# Designing a minibinder against a DUF424 protein

A binder at this site must cover hydrophobic side chains on exposed β-strands while accommodating the polar groups among them and the charged loops alongside. The target is a DUF424 domain-containing protein from Nanoarchaeota, and the binder is a helical protein of 93 residues. All structures and binding effects here are computational predictions, with no experimental measurement behind them.

Target sequence: MIFLKKIESKDGLILILCDKDLYGKEFSEGEVVISINDFYIGEEVNEVEPSILEEAIMINAIGKEAIDILIKNSILKDDDIGEIRYVKGVPYIFIVKDEV

Starting binder: SNLNKGTPAERARRRRRVHRTGYYLNAILLNIPIPKAVDDFREEKPDFVKKMGVTDAMILDIADQVEKLYKEAKEKYGDNMEKIYLYILAHVQ

Predicted starting complex, target first:
Amino acid sequence: MIFLKKIESKDGLILILCDKDLYGKEFSEGEVVISINDFYIGEEVNEVEPSILEEAIMINAIGKEAIDILIKNSILKDDDIGEIRYVKGVPYIFIVKDEV
Amino acid sequence: SNLNKGTPAERARRRRRVHRTGYYLNAILLNIPIPKAVDDFREEKPDFVKKMGVTDAMILDIADQVEKLYKEAKEKYGDNMEKIYLYILAHVQ
Repeated sequence: MIFLKKIESKDGLILILCDKDLYGKEFSEGEVVISINDFYIGEEVNEVEPSILEEAIMINAIGKEAIDILIKNSILKDDDIGEIRYVKGVPYIFIVKDEV
Repeated sequence: SNLNKGTPAERARRRRRVHRTGYYLNAILLNIPIPKAVDDFREEKPDFVKKMGVTDAMILDIADQVEKLYKEAKEKYGDNMEKIYLYILAHVQ
């Protein structure tokens, strides 16, 4: 179960995916602090429609379930796994799509 | 989505703005100081920077805009991060 937040911007759709069970927690390591506050609350889902994942110009994903959704839908491929970052064992990634 | 609209030059300019703006907004969410995010952007996205013709002046201009907009949004919206995020997205040039 994740939170899916959809943000419309002048440049396109932005998605925030966050594991629901991370809500209210904070993770820090070095200079990075991830606080799972109300910004991350969205629609509660187990899956995300592939079309909106493809439409989005930016995707933030926090937590194992959120990352697994991106892998399942081929948003993250084998070459992209190395770009996943970790804070206290919690995986996260930020994707900006390079469309030319 | 506006990413596919316009001439190739217009699309490229929009992509440079979106990429830089998104990276700095992500830094705000992660509590990373904007000066560090500038350095991290240069190190992590060298292929994008070169491919899209992004200059240091462009990088610093967007960083300055985002810092000013963040300060403005904090004054207007306090700790409402969603409104802060939307404010910056709407006003960056």

The binder's first helix lies across target I57, N60 and F94, and its fifth covers target I7, I14 and F39. Each mutant is compared with the parent, meaning the best design so far.

## L29K/L89E

Binder L29 rests on target F39, and L89 on target S9 and I14. The mutant is predicted to bind much worse. K29 keeps F39, reaches target Y40 and hydrogen-bonds to target N60, but E89 leaves I14 and sits near the like-charged target D11. Placing charges on hydrophobic surface probably costs more than the new bond returns.

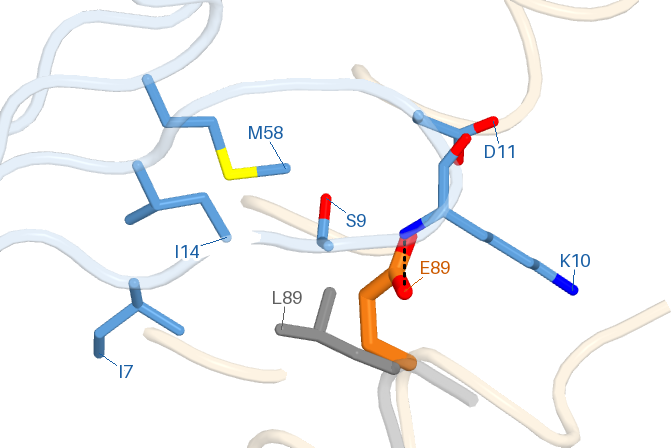
L89E near target S9, D11 and I14, with the old side chain gray, the new one orange and target residues blue. The close-ups each come from a single predicted structure, whose polar contacts are dashed; the text goes by what most predictions agree on, which may be fewer bonds.

## R15Y/L29F/L30A

Binder R15 hydrogen-bonds to the backbone of target K97 and E99, L29 contacts target F39, and L30 lies against target V32, I34 and Y92. This combination scores far below the parent. Y15 bonds to the backbone of target D98 instead, and F29 retains F39. A30 touches target F94 but loses leucine's contacts and its backbone bond to target V33, a plausible part of the cost.

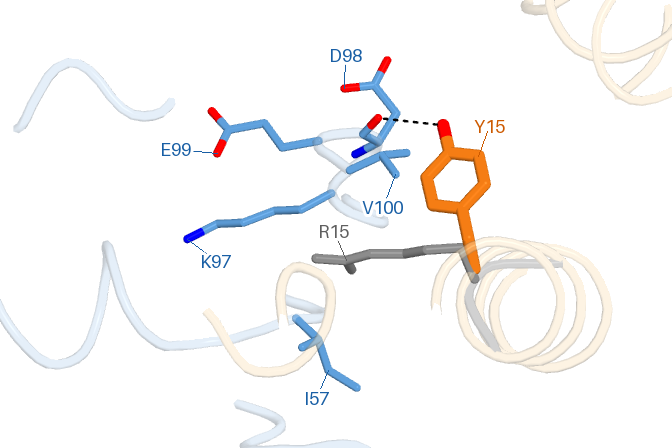
R15Y beside target K97, D98 and E99.

## L3F/R15Y/V18P

Binder L3 contacts target I57, R15 binds the target's C-terminal backbone, and V18 touches target D11, I57 and M58. The replacements are predicted to impair binding. F3 leaves I57, Y15 lacks arginine's hydrogen bonds, and P18 loses M58. Proline may also strain the helix.

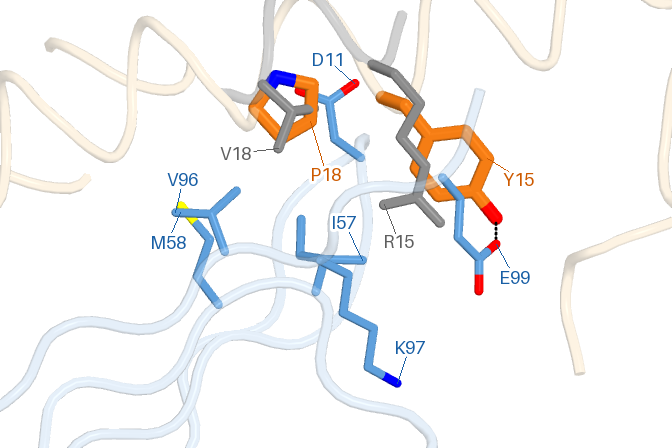
R15Y and V18P with target D11, I57, M58 and E99.

## N2E/Y23F/L86R

Binder N2 touches target D11 and bonds to the backbone of target K10. Y23 lies on target F94, while L86 grazes target I7. The mutant is predicted to bind better and becomes the parent. R86 now rests against I7, whereas E2 keeps only D11 and F23 hardly reaches F94. Arginine's long aliphatic stem may help, but no replacement is isolated.

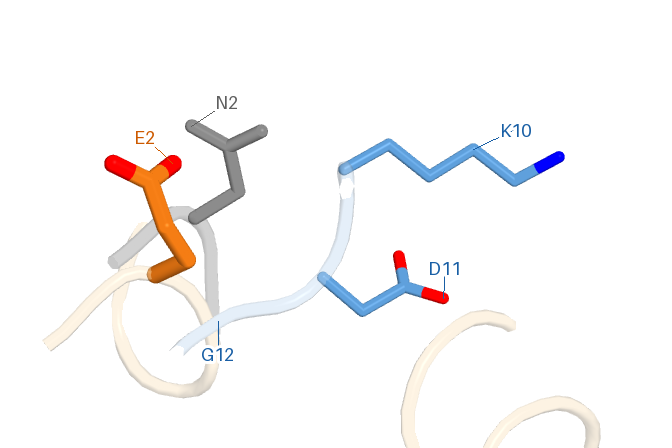
N2E beside target K10, D11 and G12.

## H19M/F48Y

Binder H19 sits against target V96 and D98, and F48 skims D98. This pair is expected to reduce affinity. M19 keeps both neighbors and Y48 makes firmer contact with D98, so the contacts offer no clear explanation.

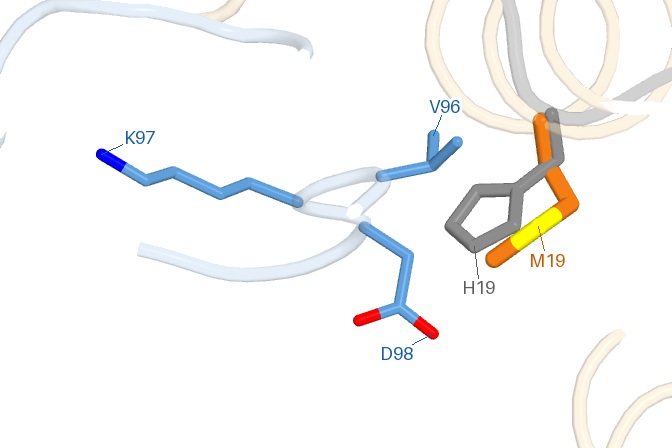
H19M next to target V96, K97 and D98.

## V18L/G22A/N26Q

Binder V18 contacts target D11, I57 and M58, and G22 only brushes M58 and target F94. N26 lies on F94 and hydrogen-bonds to target N60. The mutant scores below the parent. A22 picks up M58 as L18 loses it, and Q26 keeps F94 without the N60 bond. That missing polar partner may matter.

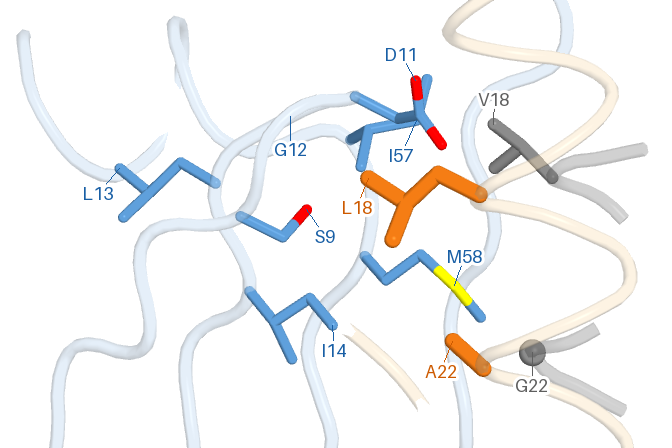
V18L and G22A near target D11, I57 and M58.

## S1N/L69A

Binder S1 grazes target V100, and L69 has no persistent target contact. The change is predicted to be neutral, so the parent stays. N1 settles against V100 and bonds to the backbone of target E55, but contacts from a presumably mobile terminus may be worth little.

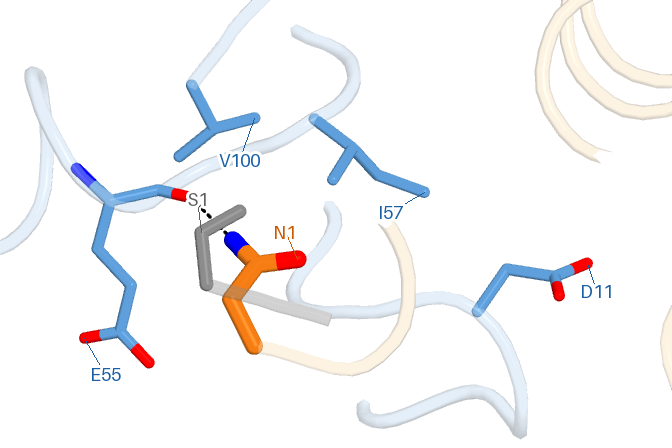
S1N near target E55, I57 and V100.

## R15E/N26F

In this parent, binder R15 touches target E99 and bonds to the backbone of target D98, while N26 engages target N60 and F94. The pair is predicted to be strongly deleterious. E15 brings a negative charge up to E99. F26 spreads over N60, F94 and target Y92 but cannot make asparagine's hydrogen bond. Charge repulsion and lost bonds probably outweigh the extra packing.

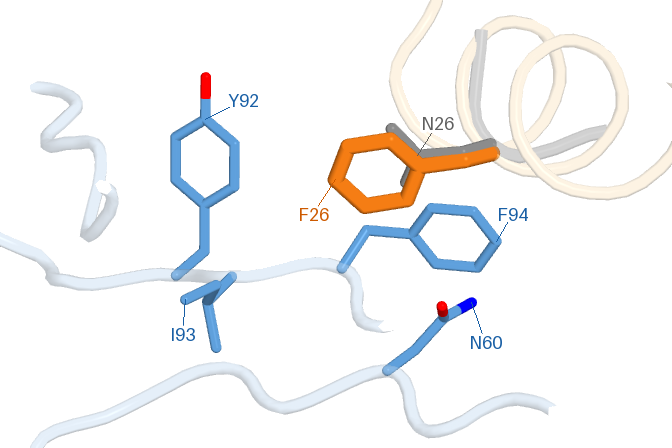
N26F against target N60, Y92 and F94.

## R20I/P35R

Neither binder R20 nor P35 makes a lasting contact with the target. The mutant is predicted to improve binding greatly and becomes the parent. I20 and R35 also stay clear of the target, so direct contacts cannot explain the gain. An effect on the binder's own fold is possible.

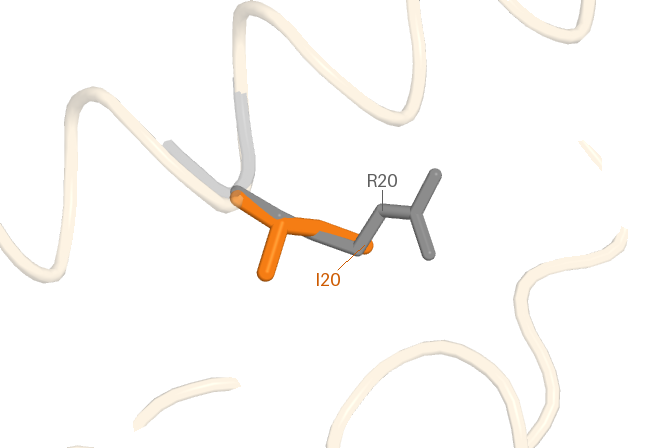
R20I, with no target residue close enough to be drawn.

## L30T/E82Y

Binder L30 contacts target V32, I34 and Y92 and pairs its backbone with target V33. E82 forms a salt bridge with target K5. The mutant scores level with the parent and is not kept. T30 preserves I34 and the backbone bond, while Y82 lies on K5 and target I7. Either the lost packing and salt bridge are dispensable, or tyrosine compensates.

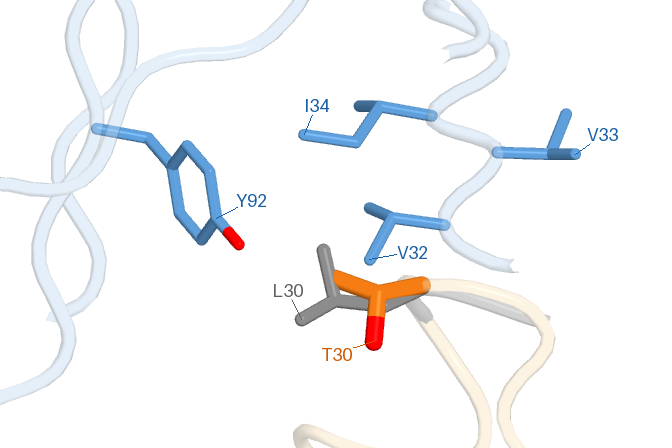
L30T beside target V32, V33, I34 and Y92.

## N31L/E82V

Binder N31 touches target V33 and hydrogen-bonds to its backbone, and E82 pairs with target K5. These replacements are expected to reduce affinity sharply. L31 keeps the contact but not the bond, and V82 leaves K5 for target I7 and F39. Contacts around target D11 also rearrange. Leaving the strand edge and the lysine without these partners may be responsible.

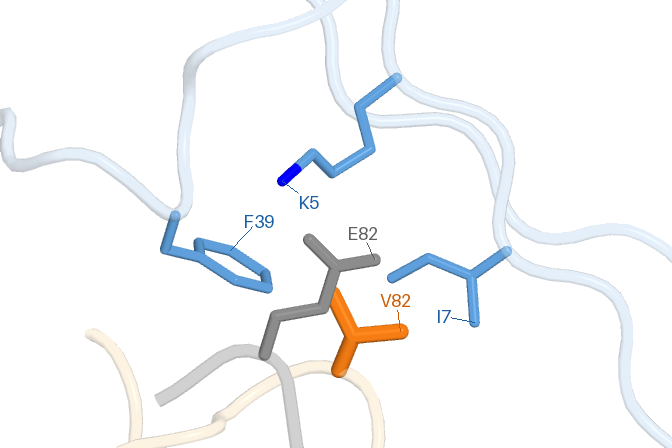
E82V with target K5, I7 and F39.

## N26L/E44D/F48L

Binder N26 engages target N60 and F94, while E44 and F48 merely brush target R85 and D98, respectively. Binding is predicted to be worse. L26 keeps F94 but loses the N60 bond, and D44 and L48 have no stable target contact. Binder R14 also loses its salt bridge to target D11. Either polar loss could contribute.

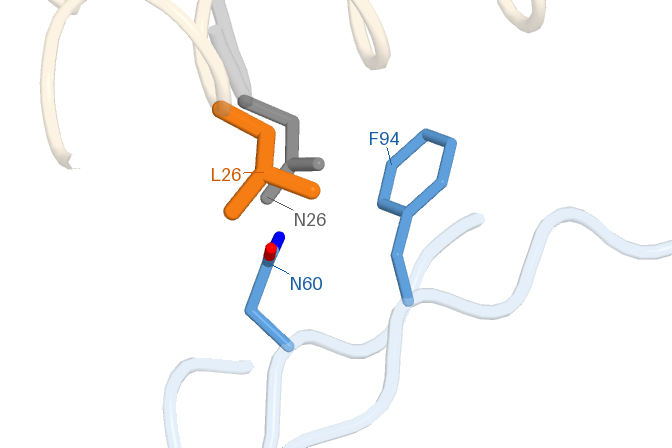
N26L beside target N60 and F94.

## H19N/N26Q/Y70R

Binder H19 touches target V96 and bonds to target D98, N26 engages target N60 and F94, and Y70 has no regular target partner. Predicted binding is essentially unchanged, and the parent stays. N19 retains only V96. Unlike the earlier Q26, this one keeps the N60 bond, suggesting that the bond matters more than which amide supplies it.

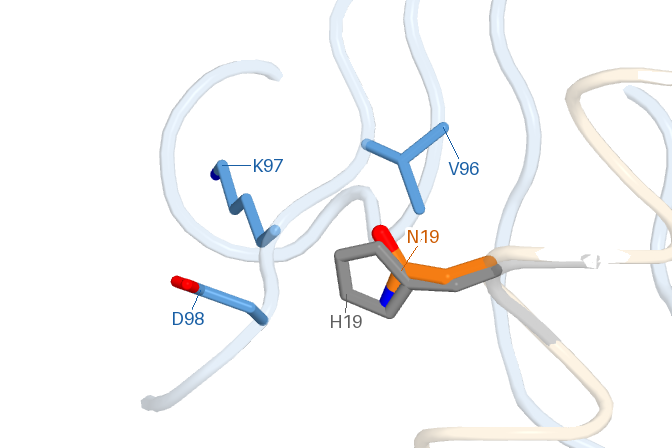
H19N near target V96 and D98.

## E2N/H19N/P33E

Binder E2 contacts target D11, H19 engages target V96 and D98, and P33 has no sustained target contact. The mutant scores below the parent. N2 trades D11 for the backbone of target K10, N19 again lacks the D98 bond, and E33 finds no partner. Since H19N was tolerated in the previous combination, the accompanying loss of the salt bridge from binder R14 to D11 may matter more.

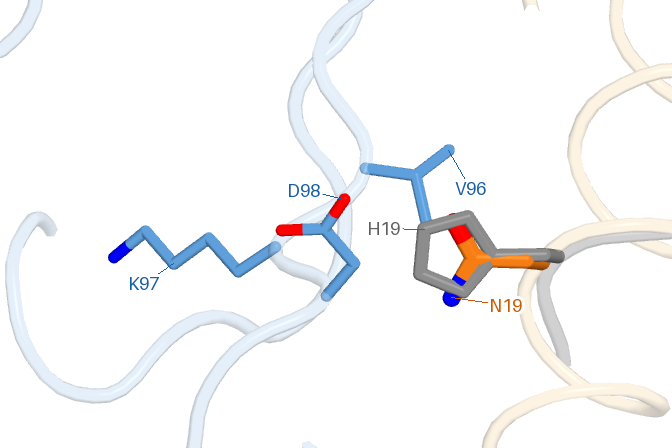
H19N alongside target V96, K97 and D98.

## E2Q/E44A

Binder E2 lies against target D11, and E44 grazes target R85. The pair is predicted to be neutral and is not carried forward. Q2 touches both D11 and target K10, while A44 loses its marginal contact. Neither negative charge appears essential.

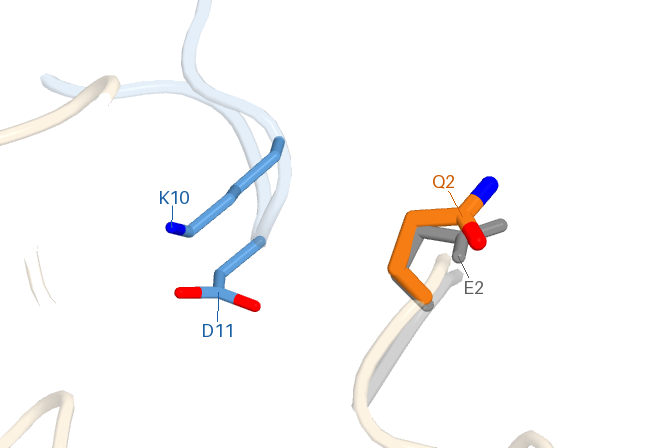
E2Q beside target K10 and D11.

## E2F/F48L/E82K

Binder E2 contacts target D11, F48 skims target D98, and E82 pairs with target K5. This mutant is predicted to bind far worse. F2 shifts to target G12, L48 remains marginal, and K82 scarcely touches K5, perhaps through charge repulsion. The links from binder R14 to D11 and binder N26 to target N60 also disappear, suggesting a wider disturbance.

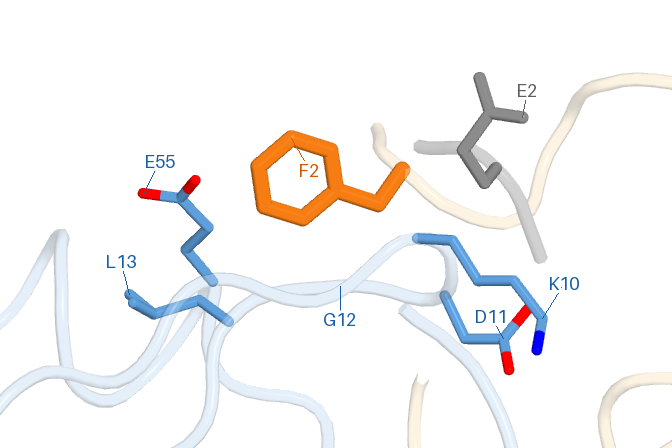
E2F near target K10, D11 and G12.

## What this target wants

The best design carries N2E/R20I/Y23F/P35R/L86R. It scores far above the start, and its interface is predicted with confidence.

Final binder: SELNKGTPAERARRRRRVHITGFYLNAILLNIPIRKAVDDFREEKPDFVKKMGVTDAMILDIADQVEKLYKEAKEKYGDNMEKIYRYILAHVQ

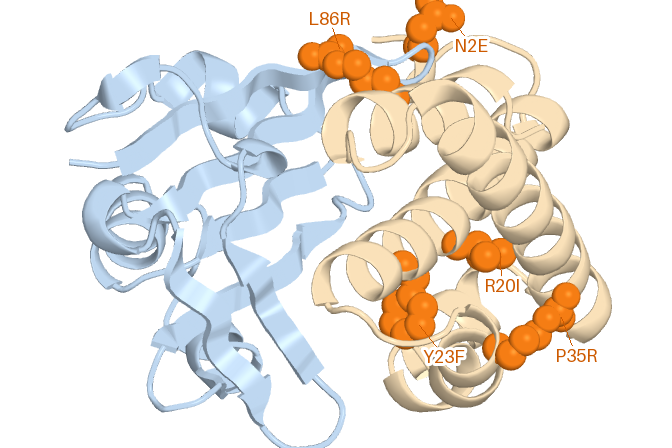
The final complex, with the target pale blue, the binder pale orange and side chains that differ from the start as orange spheres.

The predictions favor hydrophobic cover for the target's nonpolar patches: binder L3 and V18 on target I57, binder L29, M81 and Y85 around target F39, and binder L89 on target I14. Binder position 30 accepts leucine or, alongside Y82, threonine, both keeping target I34 and the backbone bond to target V33.

They also favor specific polar partners: an amide at binder position 26 bonded to target N60, binder N31 on the V33 backbone, binder R14 and R17 at target D11, and binder R15 at target E99. Glutamate or tyrosine at binder position 82 keeps contact with target K5. Because replacements came in groups, these individual preferences remain inferences.

The modelled results argue against charges on the hydrophobic patches, acids facing target D11 from position 89 or target E99 from position 15, lysine facing target K5, and trading hydrogen bonds for bulk. They favor keeping binder I20 and R35, which together give the largest predicted gain without steady target contact.